The target is a DUF1127 domain-containing protein from Acuticoccus, or possibly one domain of it. Its binding site is mostly helical, mixing hydrophobic side chains with several arginines.

Target sequence: MTTNTTVARSRGTSILGAIAQKLRHAYTIRRRRAAFARMLNLDHHVLEDIGLTRADIYWGMSLPLEENAAVVVRNKRIADRRYGR

Starting 92-residue minibinder: DVLDRFYKVIARFRKAANSSEPAYREKYLRLMSTVIRIFRKEGKKIKEKAKKKGKKKAKKPEDSSLFLEDLLIIIIGNIEELEEEEKEEKHQ

The predicted pose of the binder on its target:
């Protein structure tokens, strides 16, 4: 009685599920990079207030898409601040 | 949710400003003011686009949320660096 259906669920997520997950991931990281790039729309004085330059943003846009640009740029700014003291 | 994160960041600003020396308190408050201004401008742009189109939302809230989330990531880093800077000055 007990073995009738449960196995099909785990196999249903095999190849097609992996492909769909990869496509969703690729779409998500592209959208995040595009959202990060919108920081170029901030006024120059606003960028100065938050300690970003347009060069920082362009550099972040050049990173591999797998990287979270905001996190990497934040970390680079922290490192630059420590060395630039 | 980006609004929830925004209010948490504001609370972090207030906590940092309240426990800091006057010079650092001013730095926290200035940065907080700038963040609030950015959030208001983003909402204002959405409202202006909707009015220009004559009705409903002109753009997807999710895209604005991603932009604002990235902004908050950068801002949290600034708060952490100010906290670290103040600690270093106290020990020098």
């Amino acid at each position: 009685m007990t073995t009738n259906t449960t196995v099909a669920r785990s196999r249903g997520t095999s190849i097609l599920g992996a492909i769909a997950q990869k496509l969703r991931h690729a779409y998500t990281i592209r959208r995040r990079r595009a959202a990060f790039a919108r920081m170029l729309n901030l006024d120059h004085h606003v960028l100065e207030d938050i300690g970003l330059t347009r060069a920082d943003i362009y550099w972040g846009m050049s990173l591999p898409l797998e990287e979270n640009a905001a996190v990497v740029v934040r970390n680079k700014r922290i490192a630059d601040r420590r060395y630039g003291r | 949710d980006v609004l929830d994160r925004f209010y948490k960041v504001i609370a972090r600003f207030r906590k940092a400003a309240n426990s800091s020396e006057p010079a650092y308190r001013e730095k926290y408050l200035r940065l907080m003011s700038t963040v609030i201004r950015i959030f208001r401008k983003e909402g204002k742009k959405i409202k202006e686009k909707a009015k220009k189109k004559g009705k409903k939302k002109a753009k997807k809230p999710e895209d604005s949320s991603l932009f604002l989330e990235d902004l908050l990531i950068i801002i949290i880093g600034n708060i952490e660096e100010l906290e670290e800077e103040e600690k270093e000055e106290k020990h020098q």

All structures and binding effects here are predictions and may be mistaken. Each mutant is compared with the parent sequence, the best design so far. Changes always refer to the binder, whose helices 2 and 3 face the target.

## Mutant 1

Q: What does E62D do in helix 3?

A: Predicted affinity is essentially unchanged, and the parent stays. Glu62 forms a salt bridge with target Arg31, which the shorter aspartate only grazes, so that bridge seems dispensable.

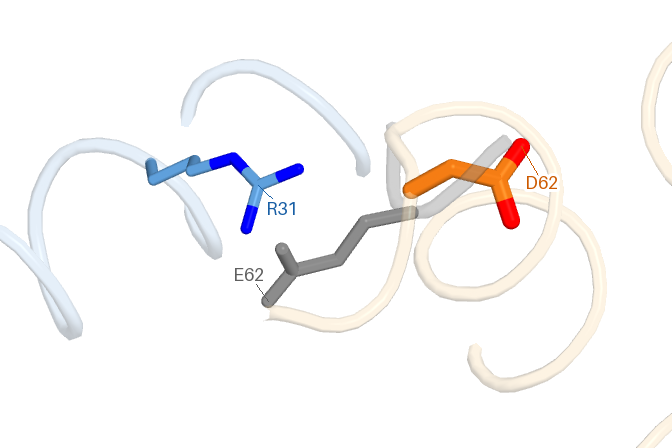
E62D beside target Arg31, with the old side chain gray, the new one orange and target residues blue. These views use one predicted model apiece and draw its polar contacts as dashes; the text counts only contacts that most of the models share.

## Mutant 2

Q: How does L66Y+L71Y+I74E, all in helix 3, fare?

A: It comes out far behind in the prediction. In the parent, Leu66 rests against target Arg31, Arg32 and Ala35, Leu71 skims target Met39 and Ile50, and Ile74 meets target Ala70, Val73 and Arg74. The mutant cannot be placed reliably, so its contacts are unknown. Burying a charge at 74 is one plausible cost.

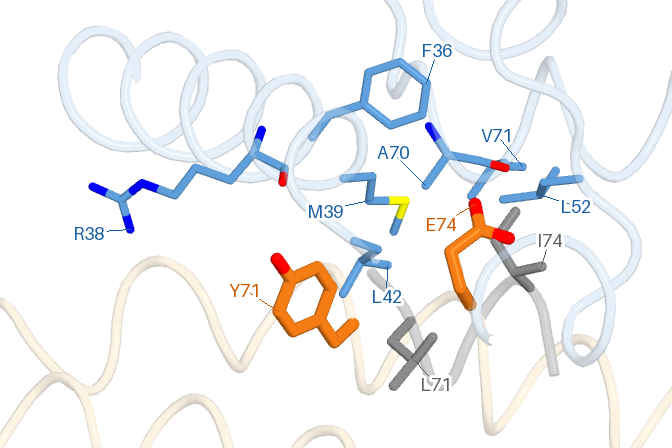
I74E and L71Y near target Phe36, Met39, Leu52 and Ala70.

## Mutant 3

Q: What follows from T34N+I38W in helix 2, together with L66W?

A: Predicted affinity decreases sharply. Asn34 keeps threonine's hydrogen bond to target Asp49, Trp38 still meets target Leu42 and Val46, and Trp66 adds target Thr28 and a backbone hydrogen bond to target Arg32. These contacts do not explain the drop, though two tryptophans may be too bulky.

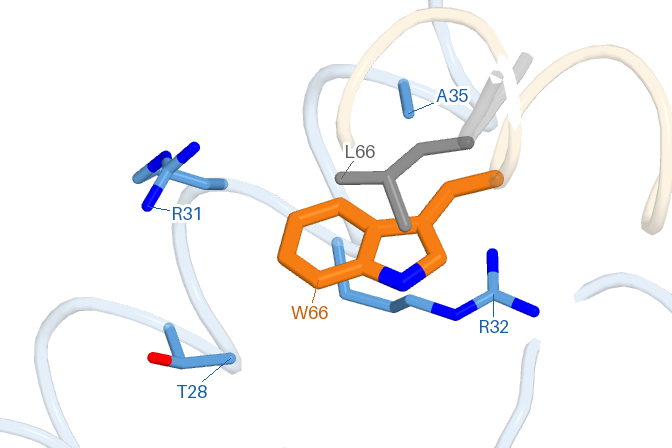
L66W with target Thr28, Arg31, Arg32 and Ala35.

## Mutant 4

Q: What is the effect of S64W in helix 3?

A: It is predicted to impair binding. Tryptophan, like serine, only brushes target Arg38, while binder Leu66 loses target Ala35. The large ring may nudge the helix without gaining anything.

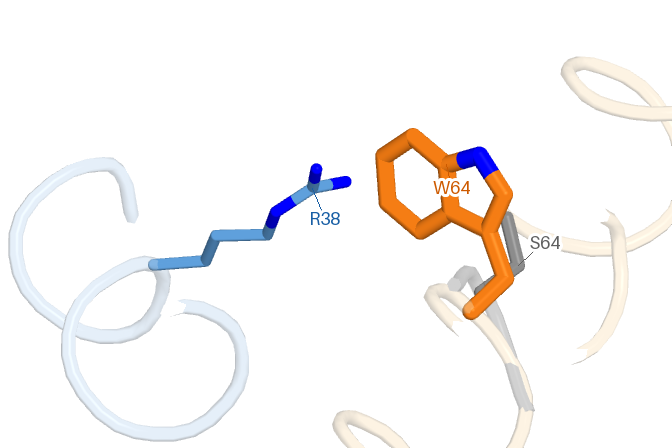
S64W beside target Arg38.

## Mutant 5

Q: How does T34P+S64E+F67Y compare?

A: It is far inferior by the score. Glu64 gains a salt bridge to target Arg38, but binder Glu42 loses its own. Pro34 gives up the hydrogen bond to target Asp49 and may distort helix 2. In helix 3, Tyr67 retains phenylalanine's contacts with target Arg38 and Met39 but loses target Leu42.

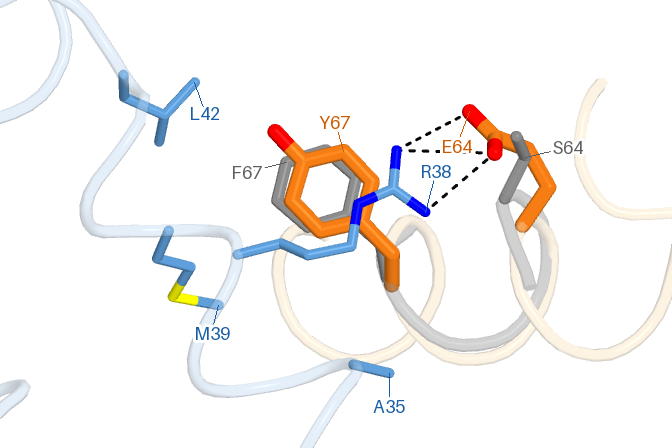
F67Y and S64E with target Ala35, Arg38, Met39 and Leu42.

## Mutant 6

Q: What happens with D63S in helix 3?

A: Predicted affinity increases, and this becomes the parent sequence. Aspartate's salt bridge to target Arg31 gives way to a serine hydrogen bond with target Arg38. A small, neutral side chain may fit better here and cost less to strip of water.

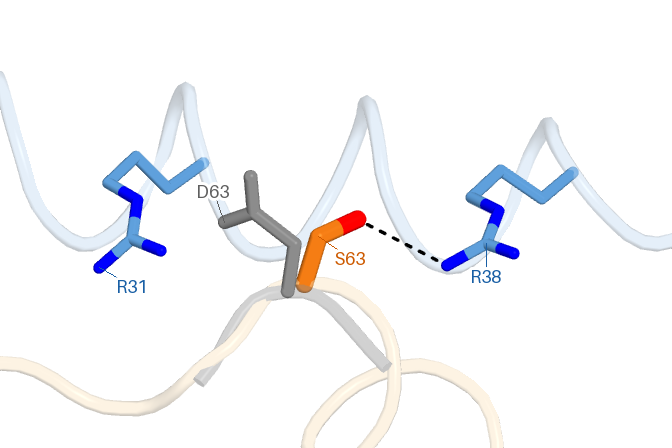
D63S with target Arg31 and Arg38.

## Mutant 7

Q: Where does D70S+I74F+E88A, all in helix 3, land?

A: It comes out behind in the prediction. Asp70 sits against target Phe36 and Ala70, which serine hardly reaches. Phe74 trades target Ala70 for Leu52, and binder Leu66 loses target Arg32 and Ala35. Neither residue at 88 makes a lasting contact. Looser packing around 70 and 74 may be responsible.

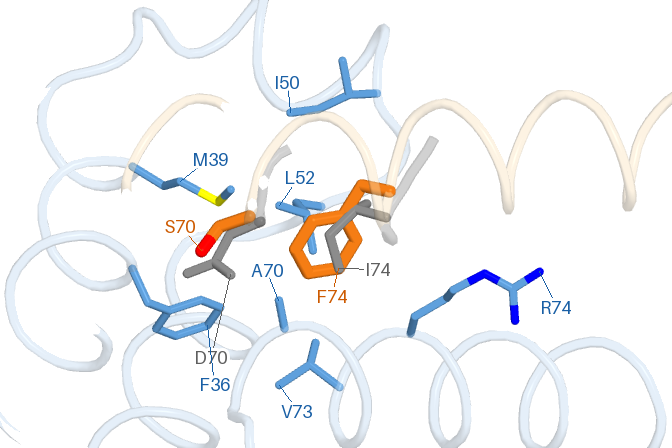
I74F and D70S with target Phe36, Leu52, Ala70 and Val73.

## Mutant 8

Q: What does P61K+S64E+I73L do?

A: It is predicted to impair binding severely. Replacing Pro61, in the loop before helix 3, removes a backbone hydrogen bond to target Arg31. Glu64 again pairs with target Arg38, and Leu73 keeps isoleucine's contacts with target Ala70, Val71 and Arg74. Binder Ile38, Asp70 and Ile74 each lose a hydrophobic partner, suggesting a shifted fit.

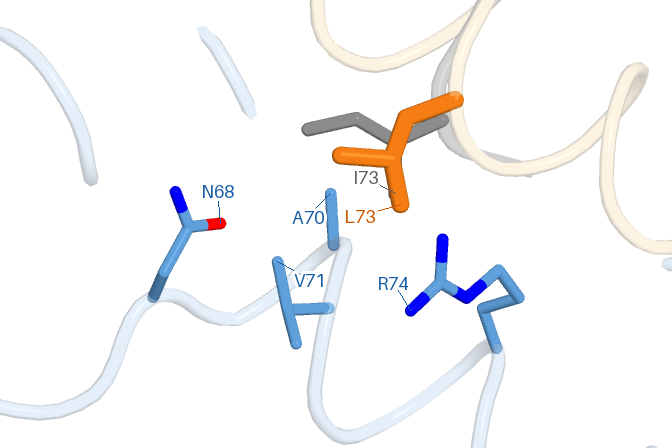
I73L with target Asn68, Ala70, Val71 and Arg74.

## Mutant 9

Q: How does T34S+P61L+S63D perform?

A: Predicted affinity decreases. Ser34 keeps the hydrogen bond to target Asp49 but lacks threonine's packing, and Leu61 loses the backbone bond to target Arg31. Asp63 swaps target Arg38 for Arg31 again, reversing the earlier favorable change, which probably contributes.

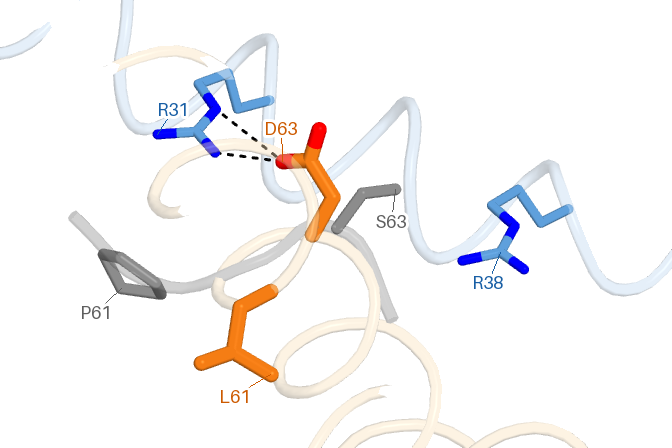
S63D and P61L with target Arg31 and Arg38.

## Mutant 10

Q: What comes of K45W+E62Y+F67Y?

A: The mutant is inferior by the score. Trp45 removes a helix 2 positive charge near target Arg38 but finds no stable partner, while Tyr62 leans on target Arg31. Tyr67 gains target Ala35 but again loses target Leu42, as does binder Ile38. Uncovering that leucine may outweigh the gains.

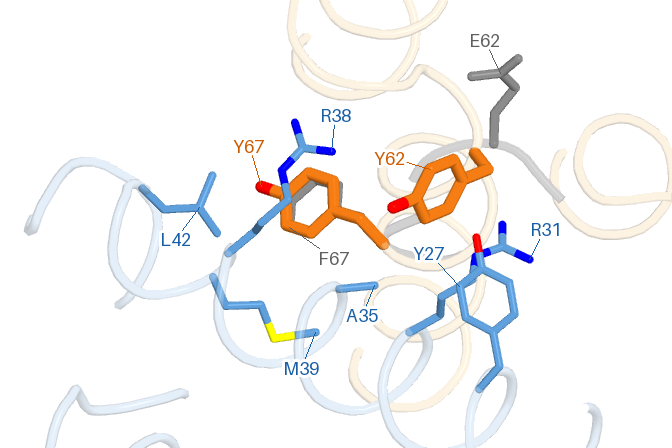
F67Y and E62Y with target Arg31, Ala35, Arg38, Met39 and Leu42.

## Mutant 11

Q: What does N78R do in helix 3?

A: It comes out level in the prediction and is not kept. Asn78 hydrogen-bonds to target Arg77 and the backbone of target Ile50. Arginine instead lies against that isoleucine, bringing its charge near target Arg77. New contacts, including a bridge from binder Glu81 to target Arg77, may offset losses along helix 2.

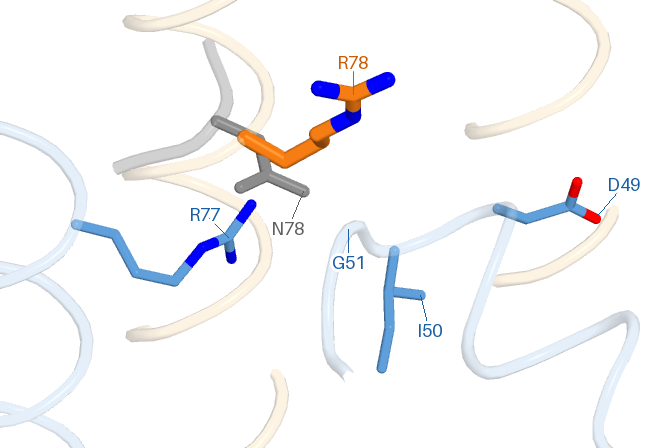
N78R with target Asp49, Ile50, Gly51 and Arg77.

## Mutant 12

Q: How does D70N+E81N+E85A, all in helix 3, fare?

A: It comes out ahead in the prediction and becomes the parent sequence. Asn70 still meets target Phe36 and Ala70, Asn81 still meets target Ile78 and Arg81, and position 85 stays marginal. Binder Ile74 gains target Met39, though binder Ile38 and Leu66 each lose a contact. Neutral residues may suit these partly hydrophobic surroundings, but no single change can take the credit.

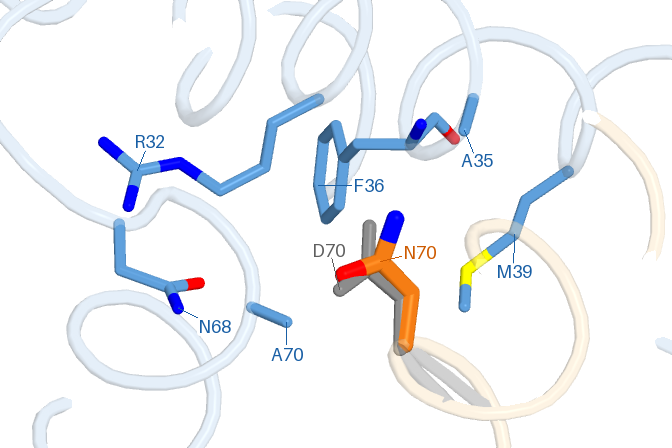
D70N with target Arg32, Phe36, Met39 and Ala70.

## Mutant 13

Q: What does N78R do in this parent?

A: Predicted affinity again holds steady, so Asn78 stays. Arginine exchanges the hydrogen bond to target Ile50's backbone for one to target Asp49's backbone, and lies along target Ile50 and Gly51. Either residue seems acceptable beside this stretch.

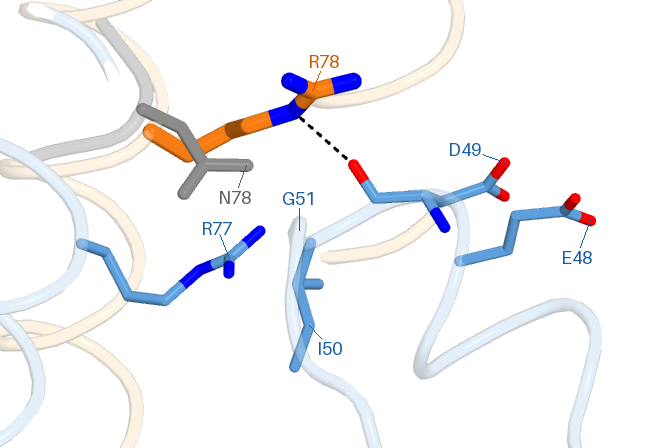
N78R with target Glu48, Asp49, Ile50, Gly51 and Arg77.

## Mutant 14

Q: What is the effect of L31M in helix 2?

A: It is about equal by the score, leaving the parent in place. Methionine covers target Ile50 as leucine does, suggesting that either hydrophobic chain serves. Binder Thr34 gains contacts, while binder Ser63 loses its hydrogen bond to target Arg38.

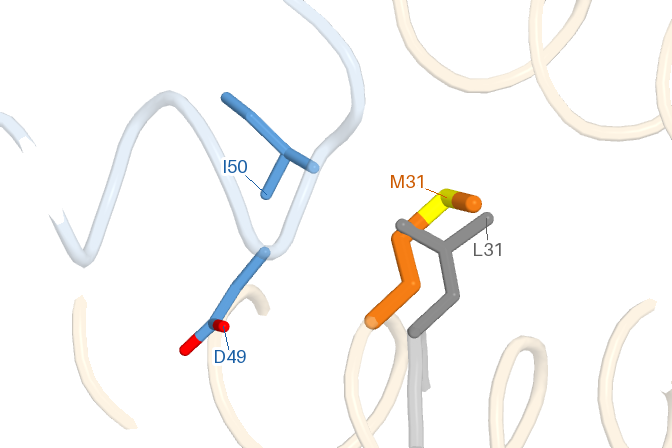
L31M with target Asp49 and Ile50.

## Mutant 15

Q: How does K44E+I74A+I75L compare?

A: It is predicted to impair binding. Position 44 in helix 2 has no lasting contact either way, and Leu75 in helix 3 keeps isoleucine's contact with target Ile50. Ile74 spans target Met39, Ala70, Val73 and Arg74, whereas alanine meets only target Leu52. That lost packing is the likeliest cause.

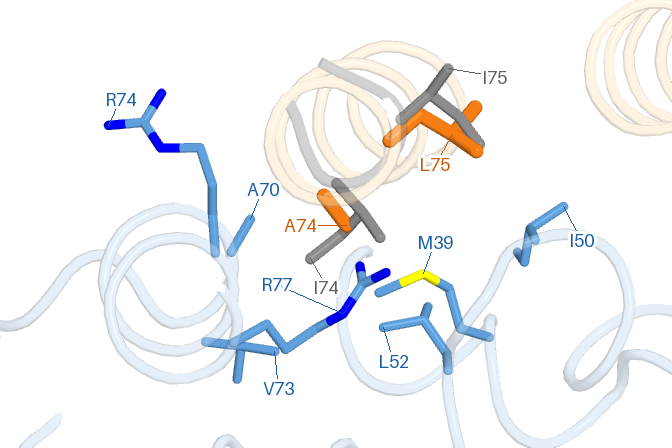
I74A and I75L with target Met39, Ile50, Leu52, Ala70 and Val73.

## Mutant 16

Q: What happens with N81P?

A: Predicted affinity decreases greatly. Asn81 nestles against target Ile78 and Arg81, but proline only grazes the arginine, and binder Glu88 loses its salt bridge to it. Lacking a backbone NH, proline probably disrupts helix 3.

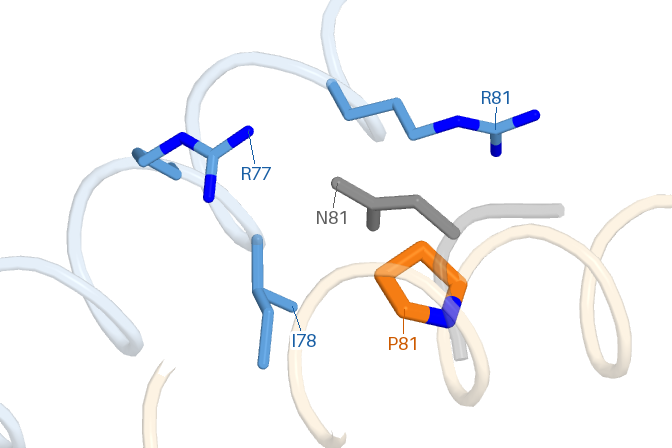
N81P with target Arg77, Ile78 and Arg81.

## What the predictions favor

The best design is mutant 12, carrying D63S+D70N+E81N+E85A. It is superior to the start by the score, and its interface is modelled with confidence.

Final sequence: DVLDRFYKVIARFRKAANSSEPAYREKYLRLMSTVIRIFRKEGKKIKEKAKKKGKKKAKKPESSSLFLENLLIIIIGNIENLEEAEKEEKHQ

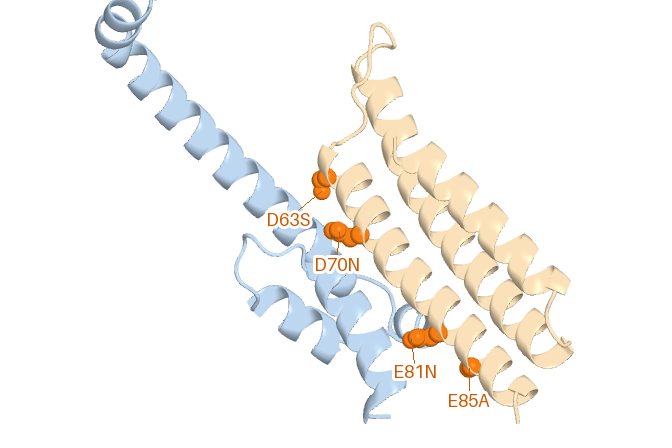
The final complex, with the target pale blue, the binder pale orange and changed side chains as orange spheres.

The predictions favor a hydrophobic center: binder Phe67 against target Met39 and Leu42, Ile73 and Ile74 around target Ala70, and Ile38 against target Val46. Binder Leu31 and Ile75 cover target Ile50, with methionine tolerated at 31.

Around that center, they favor serine at binder position 63 near target Arg38 and, as a group, neutral residues at 70, 81 and 85. Binder Thr34 and Arg37 engage target Asp49, Glu42 and Glu88 pair with target arginines, and position 78 accepts asparagine or arginine. Despite the target's many arginines, more acidic residues are not automatically better.

The clearest things to avoid in the binder are proline at 81 and tryptophan at 64. Replacing Pro61, Leu66, Phe67 or Ile74 also accompanies lower predicted affinity, although those changes are only seen in combination with others.